# Side-chain choices in a nanobody against a halobacterial MoaD family protein

The starting design is a nanobody (VHH) modelled against a MoaD family protein from Halobacteria. Its CDR2 lies across the target's strands, while CDR1 and CDR3 meet the C-terminal tail and a neighbouring loop.

Target sequence: MELELRYFAMIREAVGERTTTREFDSGTTVRDVLATLENDYPDLEGTLLADDGTIARSVTVLRNGTNVTHLERGATELADGDTLSITPPVTGG

Starting nanobody: QVQLVESGGGLVQAGGSLRLSCAASGFTSSIYMMNWFRRAPGKEREFVAAILDEYDLAFYTDSVQGRFTISRDHAKNTVSLQMNSLRPEDTAVYYCAAGVSSGGKVYIYWGQGTRVTVSA

The two are predicted to dock like this:
Amino acid sequence: MELELRYFAMIREAVGERTTTREFDSGTTVRDVLATLENDYPDLEGTLLADDGTIARSVTVLRNGTNVTHLERGATELADGDTLSITPPVTGG
Amino acid sequence: QVQLVESGGGLVQAGGSLRLSCAASGFTSSIYMMNWFRRAPGKEREFVAAILDEYDLAFYTDSVQGRFTISRDHAKNTVSLQMNSLRPEDTAVYYCAAGVSSGGKVYIYWGQGTRVTVSA
Repeated sequence: MELELRYFAMIREAVGERTTTREFDSGTTVRDVLATLENDYPDLEGTLLADDGTIARSVTVLRNGTNVTHLERGATELADGDTLSITPPVTGG
Repeated sequence: QVQLVESGGGLVQAGGSLRLSCAASGFTSSIYMMNWFRRAPGKEREFVAAILDEYDLAFYTDSVQGRFTISRDHAKNTVSLQMNSLRPEDTAVYYCAAGVSSGGKVYIYWGQGTRVTVSA
């Protein structure tokens, strides 16, 4: 399946692009995508996922404009043509 | 000098509508996200709505989803919050906040707030 990944703020700086279009296996979750990004981009290593595999507090993830906290969080399954937006929240520090 | 100035607060009856506005000035780095937060009497500040710099991608806290709409005017560097179907529990001071990314860090700037009172 094919996903559009949109990056903001320092995440965009680490990736070097505003968006990428990438292929993933059927059944891929938000967590799987974040883990893949941490592996592919050195400046993202350890920044998107917490030690327990949950989404880091310093990161907000939207699936097609919906914050995944309103879905299954990291376990949210993705579908062909989905857009995933990855940004820090406006919470301090 | 970085500045966020909210306006549009006031008193409104339940079921009514109100439109808040926030003007941002003095920013030298790009704002990647504009936000509204609110603080109800006796409570902590809570997230209400956000809009990302590109794609005008908006997201909301559950209690306002479908009633509030955040929008951004990039030319005027302003953000607005259209609040419909207001309820007494929406009574709060509403704060504008701007997220700025610079040098691999995020900086957050806050406005002074505008008061919204929703009467039963």

Residues are numbered sequentially along each chain, not by an antibody scheme. Every structure and outcome here is computed, and none is a laboratory measurement. Each variant is built from and compared with the parent, the best design so far.

## E54R

What happens when CDR2 position 54 reverses its charge?

Prediction: Predicted affinity decreases sharply. The binder's Glu54 forms salt bridges with target Arg12 and Arg18, whereas the variant cannot be placed reliably. An arginine is probably repelled by this positive patch.

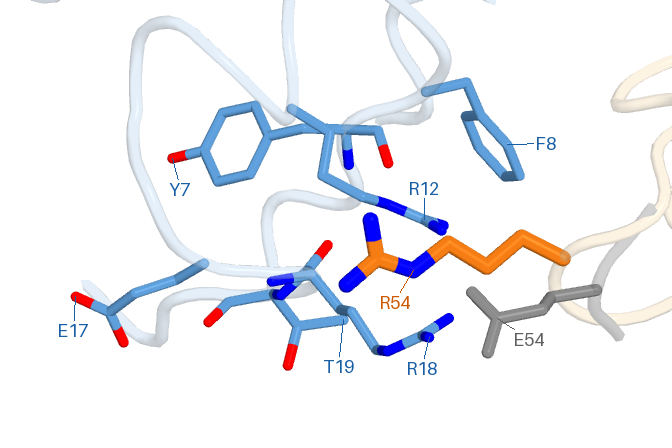
E54R laid onto the parent's pose near target Arg12 and Arg18, with the old side chain gray, the new one orange and target residues blue. These views use one predicted model apiece and draw its polar contacts as dashes; the description keeps to bonds found in a majority of the models.

## E54P + Y55L

How do proline and leucine fare side by side in CDR2?

Prediction: This variant is expected to be a much weaker binder. No dependable pose emerges. Proline removes the charge facing target Arg12 and Arg18, and leucine replaces the ring lying against target Arg6 and Phe8. Either change could be responsible.

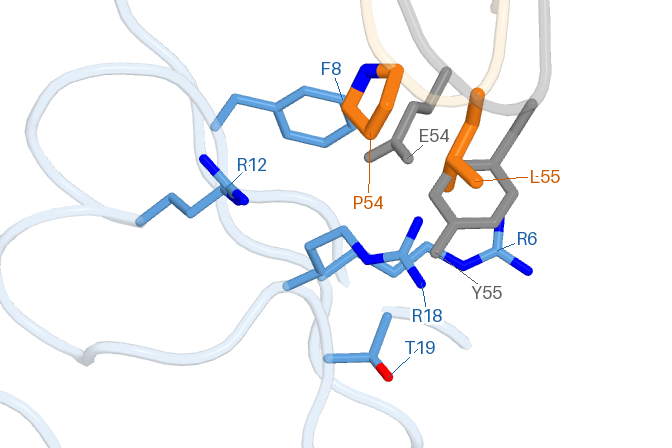
E54P + Y55L near target Arg6, Phe8, Arg12 and Arg18.

## Y32F

Does Tyr32 in CDR1 need its hydroxyl?

Prediction: Removing it is predicted to be harmless, and the parent stays. Phenylalanine gives up the hydrogen bond to the target's Pro88 backbone but still rests against Ala9 and Pro88, suggesting that the ring matters more.

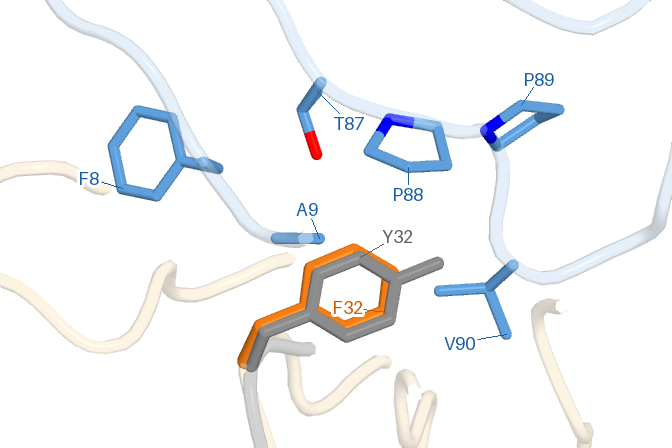
Y32F beside target Ala9 and Pro88.

## E54D + L57E

What follows from shortening one CDR2 acid and adding another?

Prediction: Predicted affinity increases, and this variant becomes the parent. Asp54 keeps the salt bridges to target Arg12 and Arg18. Glu57 touches target Leu62 as leucine does, while adding a salt bridge to Arg6 and a hydrogen bond to Ser85.

Elsewhere, binder Tyr55 gains a hydrogen bond to target Thr19, and the binder's Gly104 backbone loses one to target Glu13. Better charge matching is a plausible reason, though this comparison cannot separate the changes.

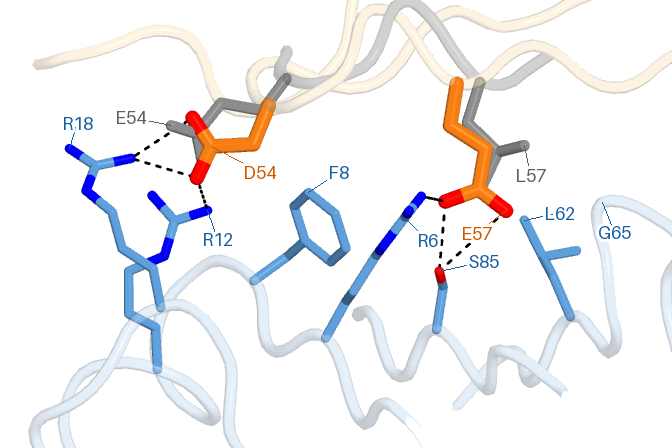
E54D + L57E among target Arg6, Arg12, Arg18, Leu62 and Ser85.

## D53V

Can valine stand in for Asp53 in CDR2?

Prediction: Predicted affinity is about the same, so the parent is kept. A salt bridge to target Arg12 disappears, while binder Tyr55 gains contact with target Phe8. The neighbouring Asp54 may supply enough negative charge.

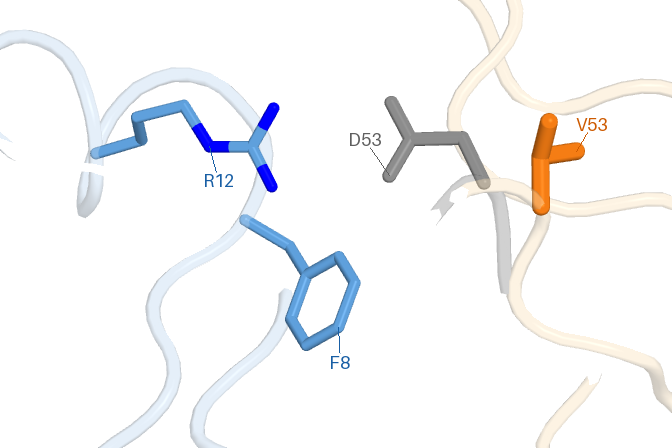
D53V near target Phe8 and Arg12.

## D54N

What if the binder's Asp54 becomes a neutral amide?

Prediction: The change is expected to hurt. Asn54 lies against target Phe8 but lacks the salt bridges to Arg12 and Arg18. Because aspartate and asparagine are similar in size, the lost charge is the likely cause.

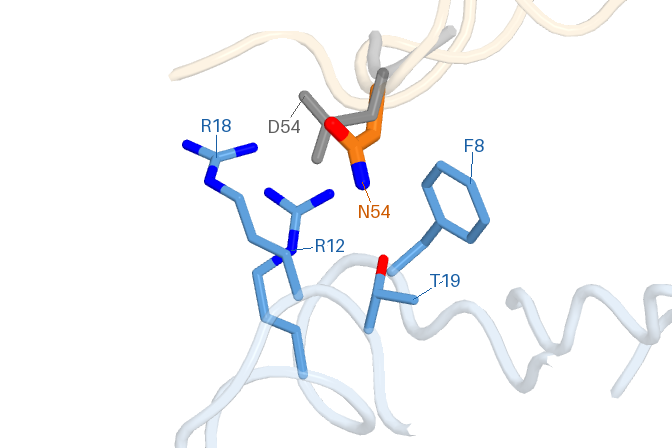
D54N with target Phe8, Arg12 and Arg18.

## I108L

Does moving the side-chain branch at CDR3 position 108 matter?

Prediction: Predicted affinity is lower with leucine. It presses on target Gly92, which isoleucine only grazes in this parent. However, binder Met33 and Leu52 lose contact with target Thr87, and binder Phe37 with target Val90. The new shape may shift how the tail sits.

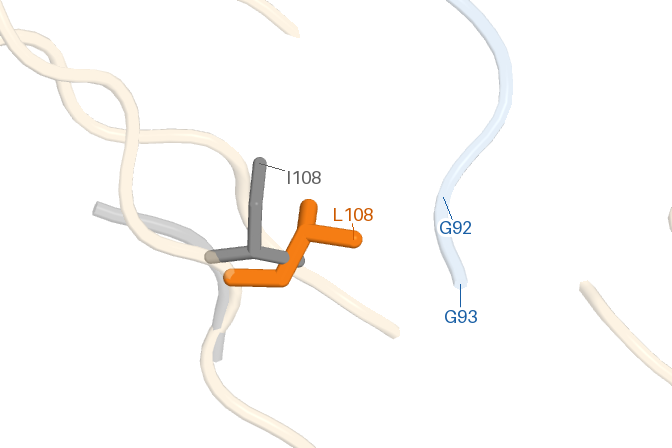
I108L beside target Gly92 and Gly93.

## Y32W

How does a larger ring fare at CDR1 position 32?

Prediction: Tryptophan is predicted to be very harmful. Tyrosine fits against target Ala9 and Pro88, but the variant finds no convincing placement. Since phenylalanine is tolerated, excess bulk is a likelier cause than the missing hydroxyl.

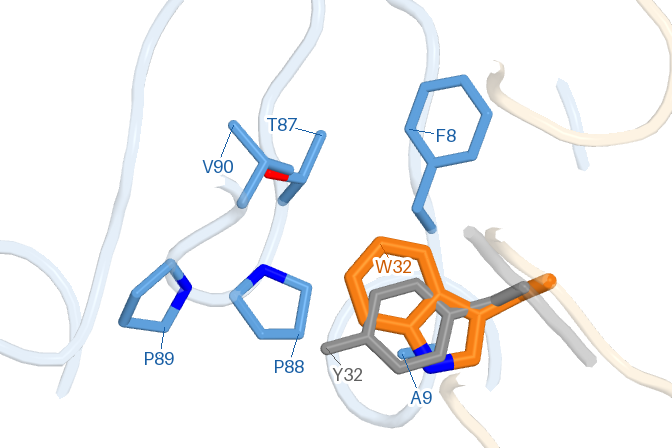
Y32W near target Ala9, Pro88 and Pro89.

## V106I

What does an extra carbon do at CDR3 position 106?

Prediction: It is expected to help, and Ile106 is carried forward. Like valine, it contacts target Met10 and Pro88, perhaps filling this hydrophobic space more fully. The binder's framework residues Phe37 and Trp110 also gain contact with target Gly92.

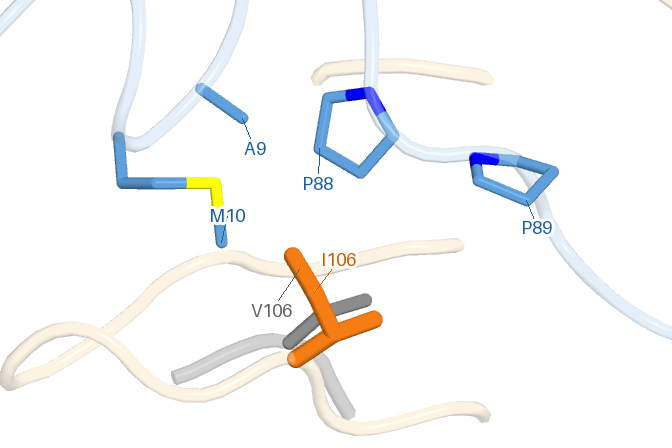
V106I against target Met10 and Pro88.

## Y55F

Is the hydroxyl of Tyr55 in CDR2 dispensable in this parent?

Prediction: Without it, predicted affinity is much lower. Phe55 touches target Arg6 and Phe8 but cannot keep the hydrogen bond to Thr19. Farther away, binder Tyr32 and Ser101 lose hydrogen bonds to the target backbone, and binder Met33 leaves target Thr87, suggesting a wider shift in fit.

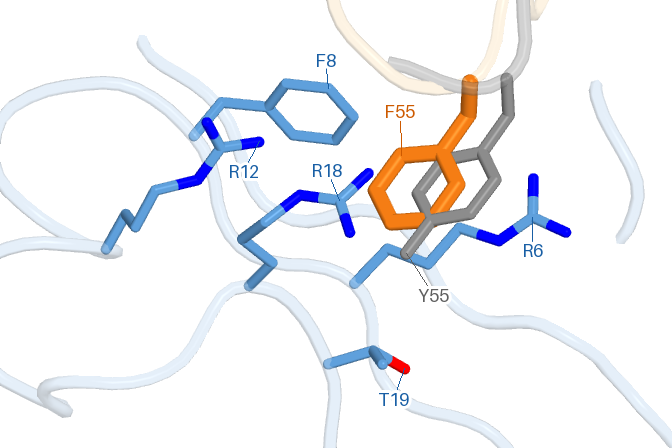
Y55F near target Arg6, Phe8 and Thr19.

## Y32M + I106T

What comes of pairing methionine in CDR1 with threonine in CDR3?

Prediction: A far weaker binder is expected. In the parent, Tyr32 and Ile106 flank target Pro88, while the variant has no reliable pose. Losing the ring, making a hydrophobic contact polar, or both could explain this.

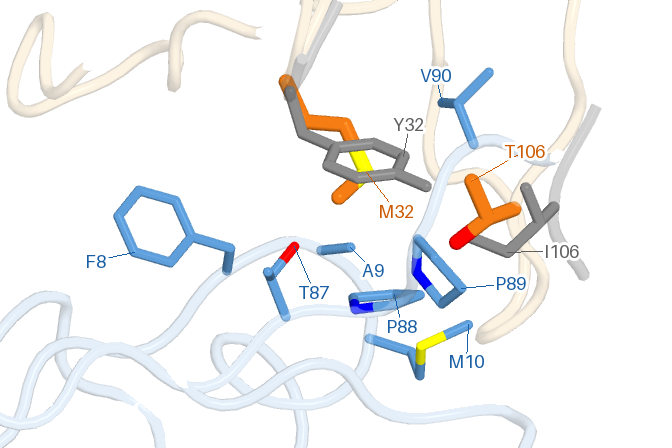
Y32M + I106T laid onto the parent's pose near target Ala9, Met10 and Pro88.

## D54E

What if binder position 54 returns to glutamate?

Prediction: Predicted affinity decreases greatly. The salt bridges to target Arg12 and Arg18 persist, but contact with Phe8 goes, and binder Glu57 loses its packing against target Leu62. The shorter acid may seat CDR2 better, although these modest differences do not fully explain so large an effect.

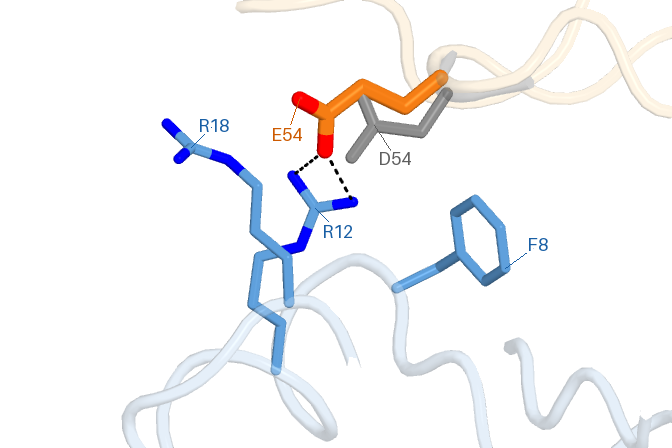
D54E beside target Phe8, Arg12 and Arg18.

## M33S

How does a small polar residue compare with Met33 in CDR1?

Prediction: Serine is expected to hurt badly. Methionine covers target Thr87 and Val90, whereas serine scarcely reaches Val90. Binder Asn35 and Phe37 also lose that valine, and Tyr32 loses its hydrogen bond to target Pro88. New contacts from binder Ala50, Asp53 and Phe59 apparently cannot compensate.

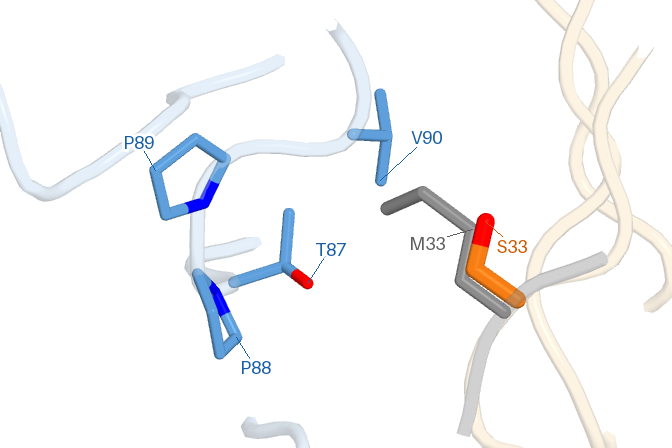
M33S near target Thr87 and Val90.

## I108V

What does trimming a carbon from CDR3 position 108 do?

Prediction: The variant is expected to be a stronger binder and becomes the parent. Both side chains rest on target Val90, so the contacts do not explain the gain. Unlike leucine, valine keeps isoleucine's branch near the backbone, and its smaller size may suit the tail.

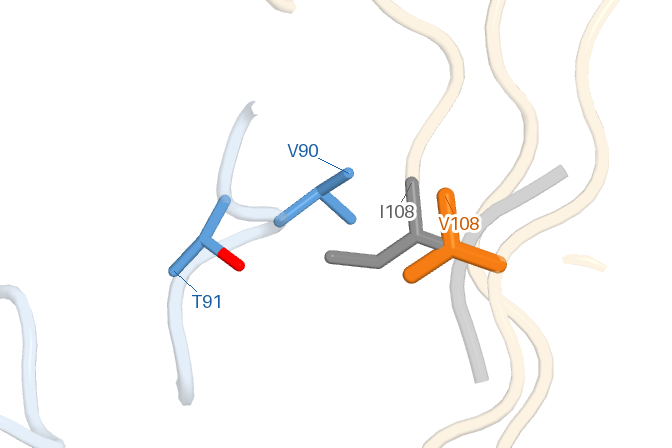
I108V beside target Val90 and Thr91.

## L52Q + D53S

How do neutral polar residues fare at CDR2 positions 52 and 53?

Prediction: Together they are predicted to be very harmful. Gln52 retains leucine's contacts with target Phe8 and Thr87, but Ser53 loses the salt bridge to target Arg12, and binder Asp54 leaves target Phe8. Tolerance of D53V casts suspicion on placing glutamine against a largely nonpolar surface, though L52Q is not tested alone.

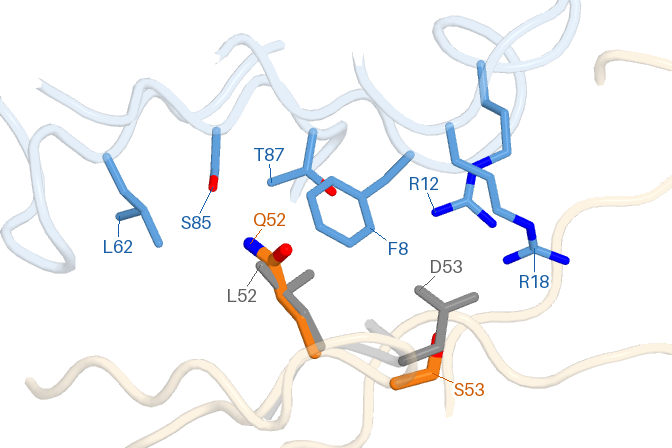
L52Q + D53S near target Phe8, Arg12 and Thr87.

## Y55F with Val108 present

What does removing the binder's Tyr55 hydroxyl do in the current parent?

Prediction: Predicted affinity is essentially unchanged, and tyrosine stays. Phe55 keeps contact with target Arg6 and replaces the hydrogen bond to Thr19 with packing. Binder Asp54 loses target Phe8, but the earlier distant losses do not recur. The hydroxyl's value seems to depend on context.

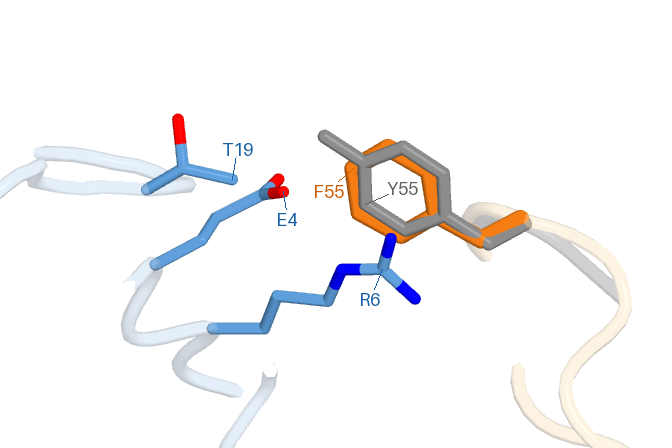
Y55F near target Glu4, Arg6 and Thr19.

## Y55S + E57K

What happens with serine at 55 and lysine at 57 in CDR2?

Prediction: Predicted affinity is far lower, and the pose becomes uncertain. In the parent, both positions engage target Arg6. Serine removes the ring and lysine brings a like charge, so lost packing and repulsion may each contribute.

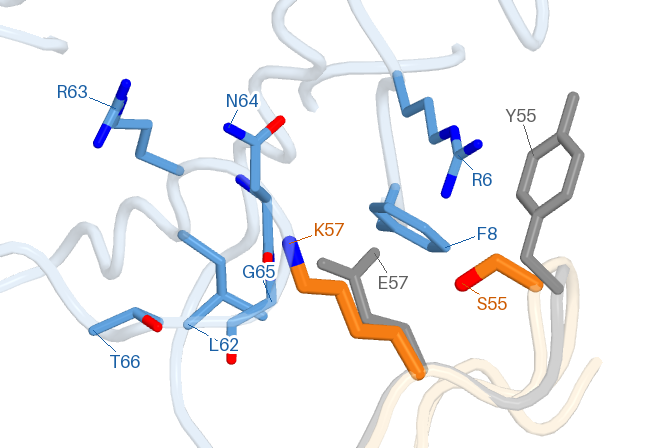
Y55S + E57K laid onto the parent's pose near target Arg6, Leu62 and Gly65.

## The best design and what the target wants

The best design carries E54D + L57E + V106I + I108V. It has a confidently modelled interface and is expected to be a much stronger binder than the start.

Final nanobody: QVQLVESGGGLVQAGGSLRLSCAASGFTSSIYMMNWFRRAPGKEREFVAAILDDYDEAFYTDSVQGRFTISRDHAKNTVSLQMNSLRPEDTAVYYCAAGVSSGGKIYVYWGQGTRVTVSA

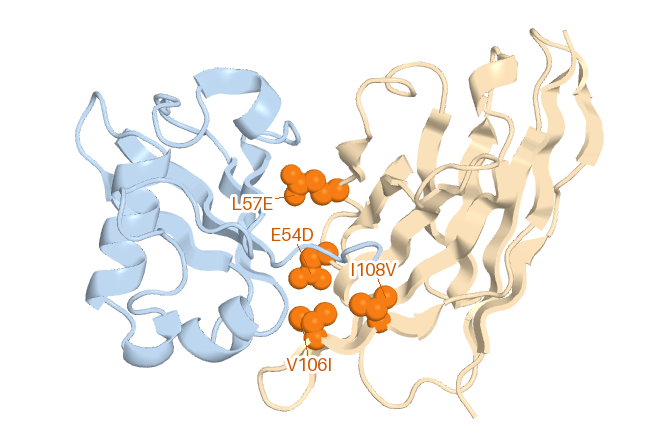
The final complex, with the target pale blue, the binder pale orange and side chains that differ from the start as orange spheres.

The predictions favor an acidic CDR2 facing the target's arginines: a short aspartate at 54 for target Arg12 and Arg18, accompanied by glutamate at 57 for target Arg6 and Ser85. They also support keeping binder Leu52 against target Phe8 and Thr87. Tyrosine is the safer ring at 55, while position 53 can do without its charge.

Around the target's Pro88 and Val90, they favor closely sized hydrophobic side chains on the binder: tyrosine or phenylalanine at 32, methionine at 33, isoleucine at 106 and valine at 108.

They argue against a positive, neutral or longer residue at 54, tryptophan at 32, serine at 33 and leucine at 108. Gln52, Lys57 and Thr106 also look risky in the binder, although each appears only alongside another change.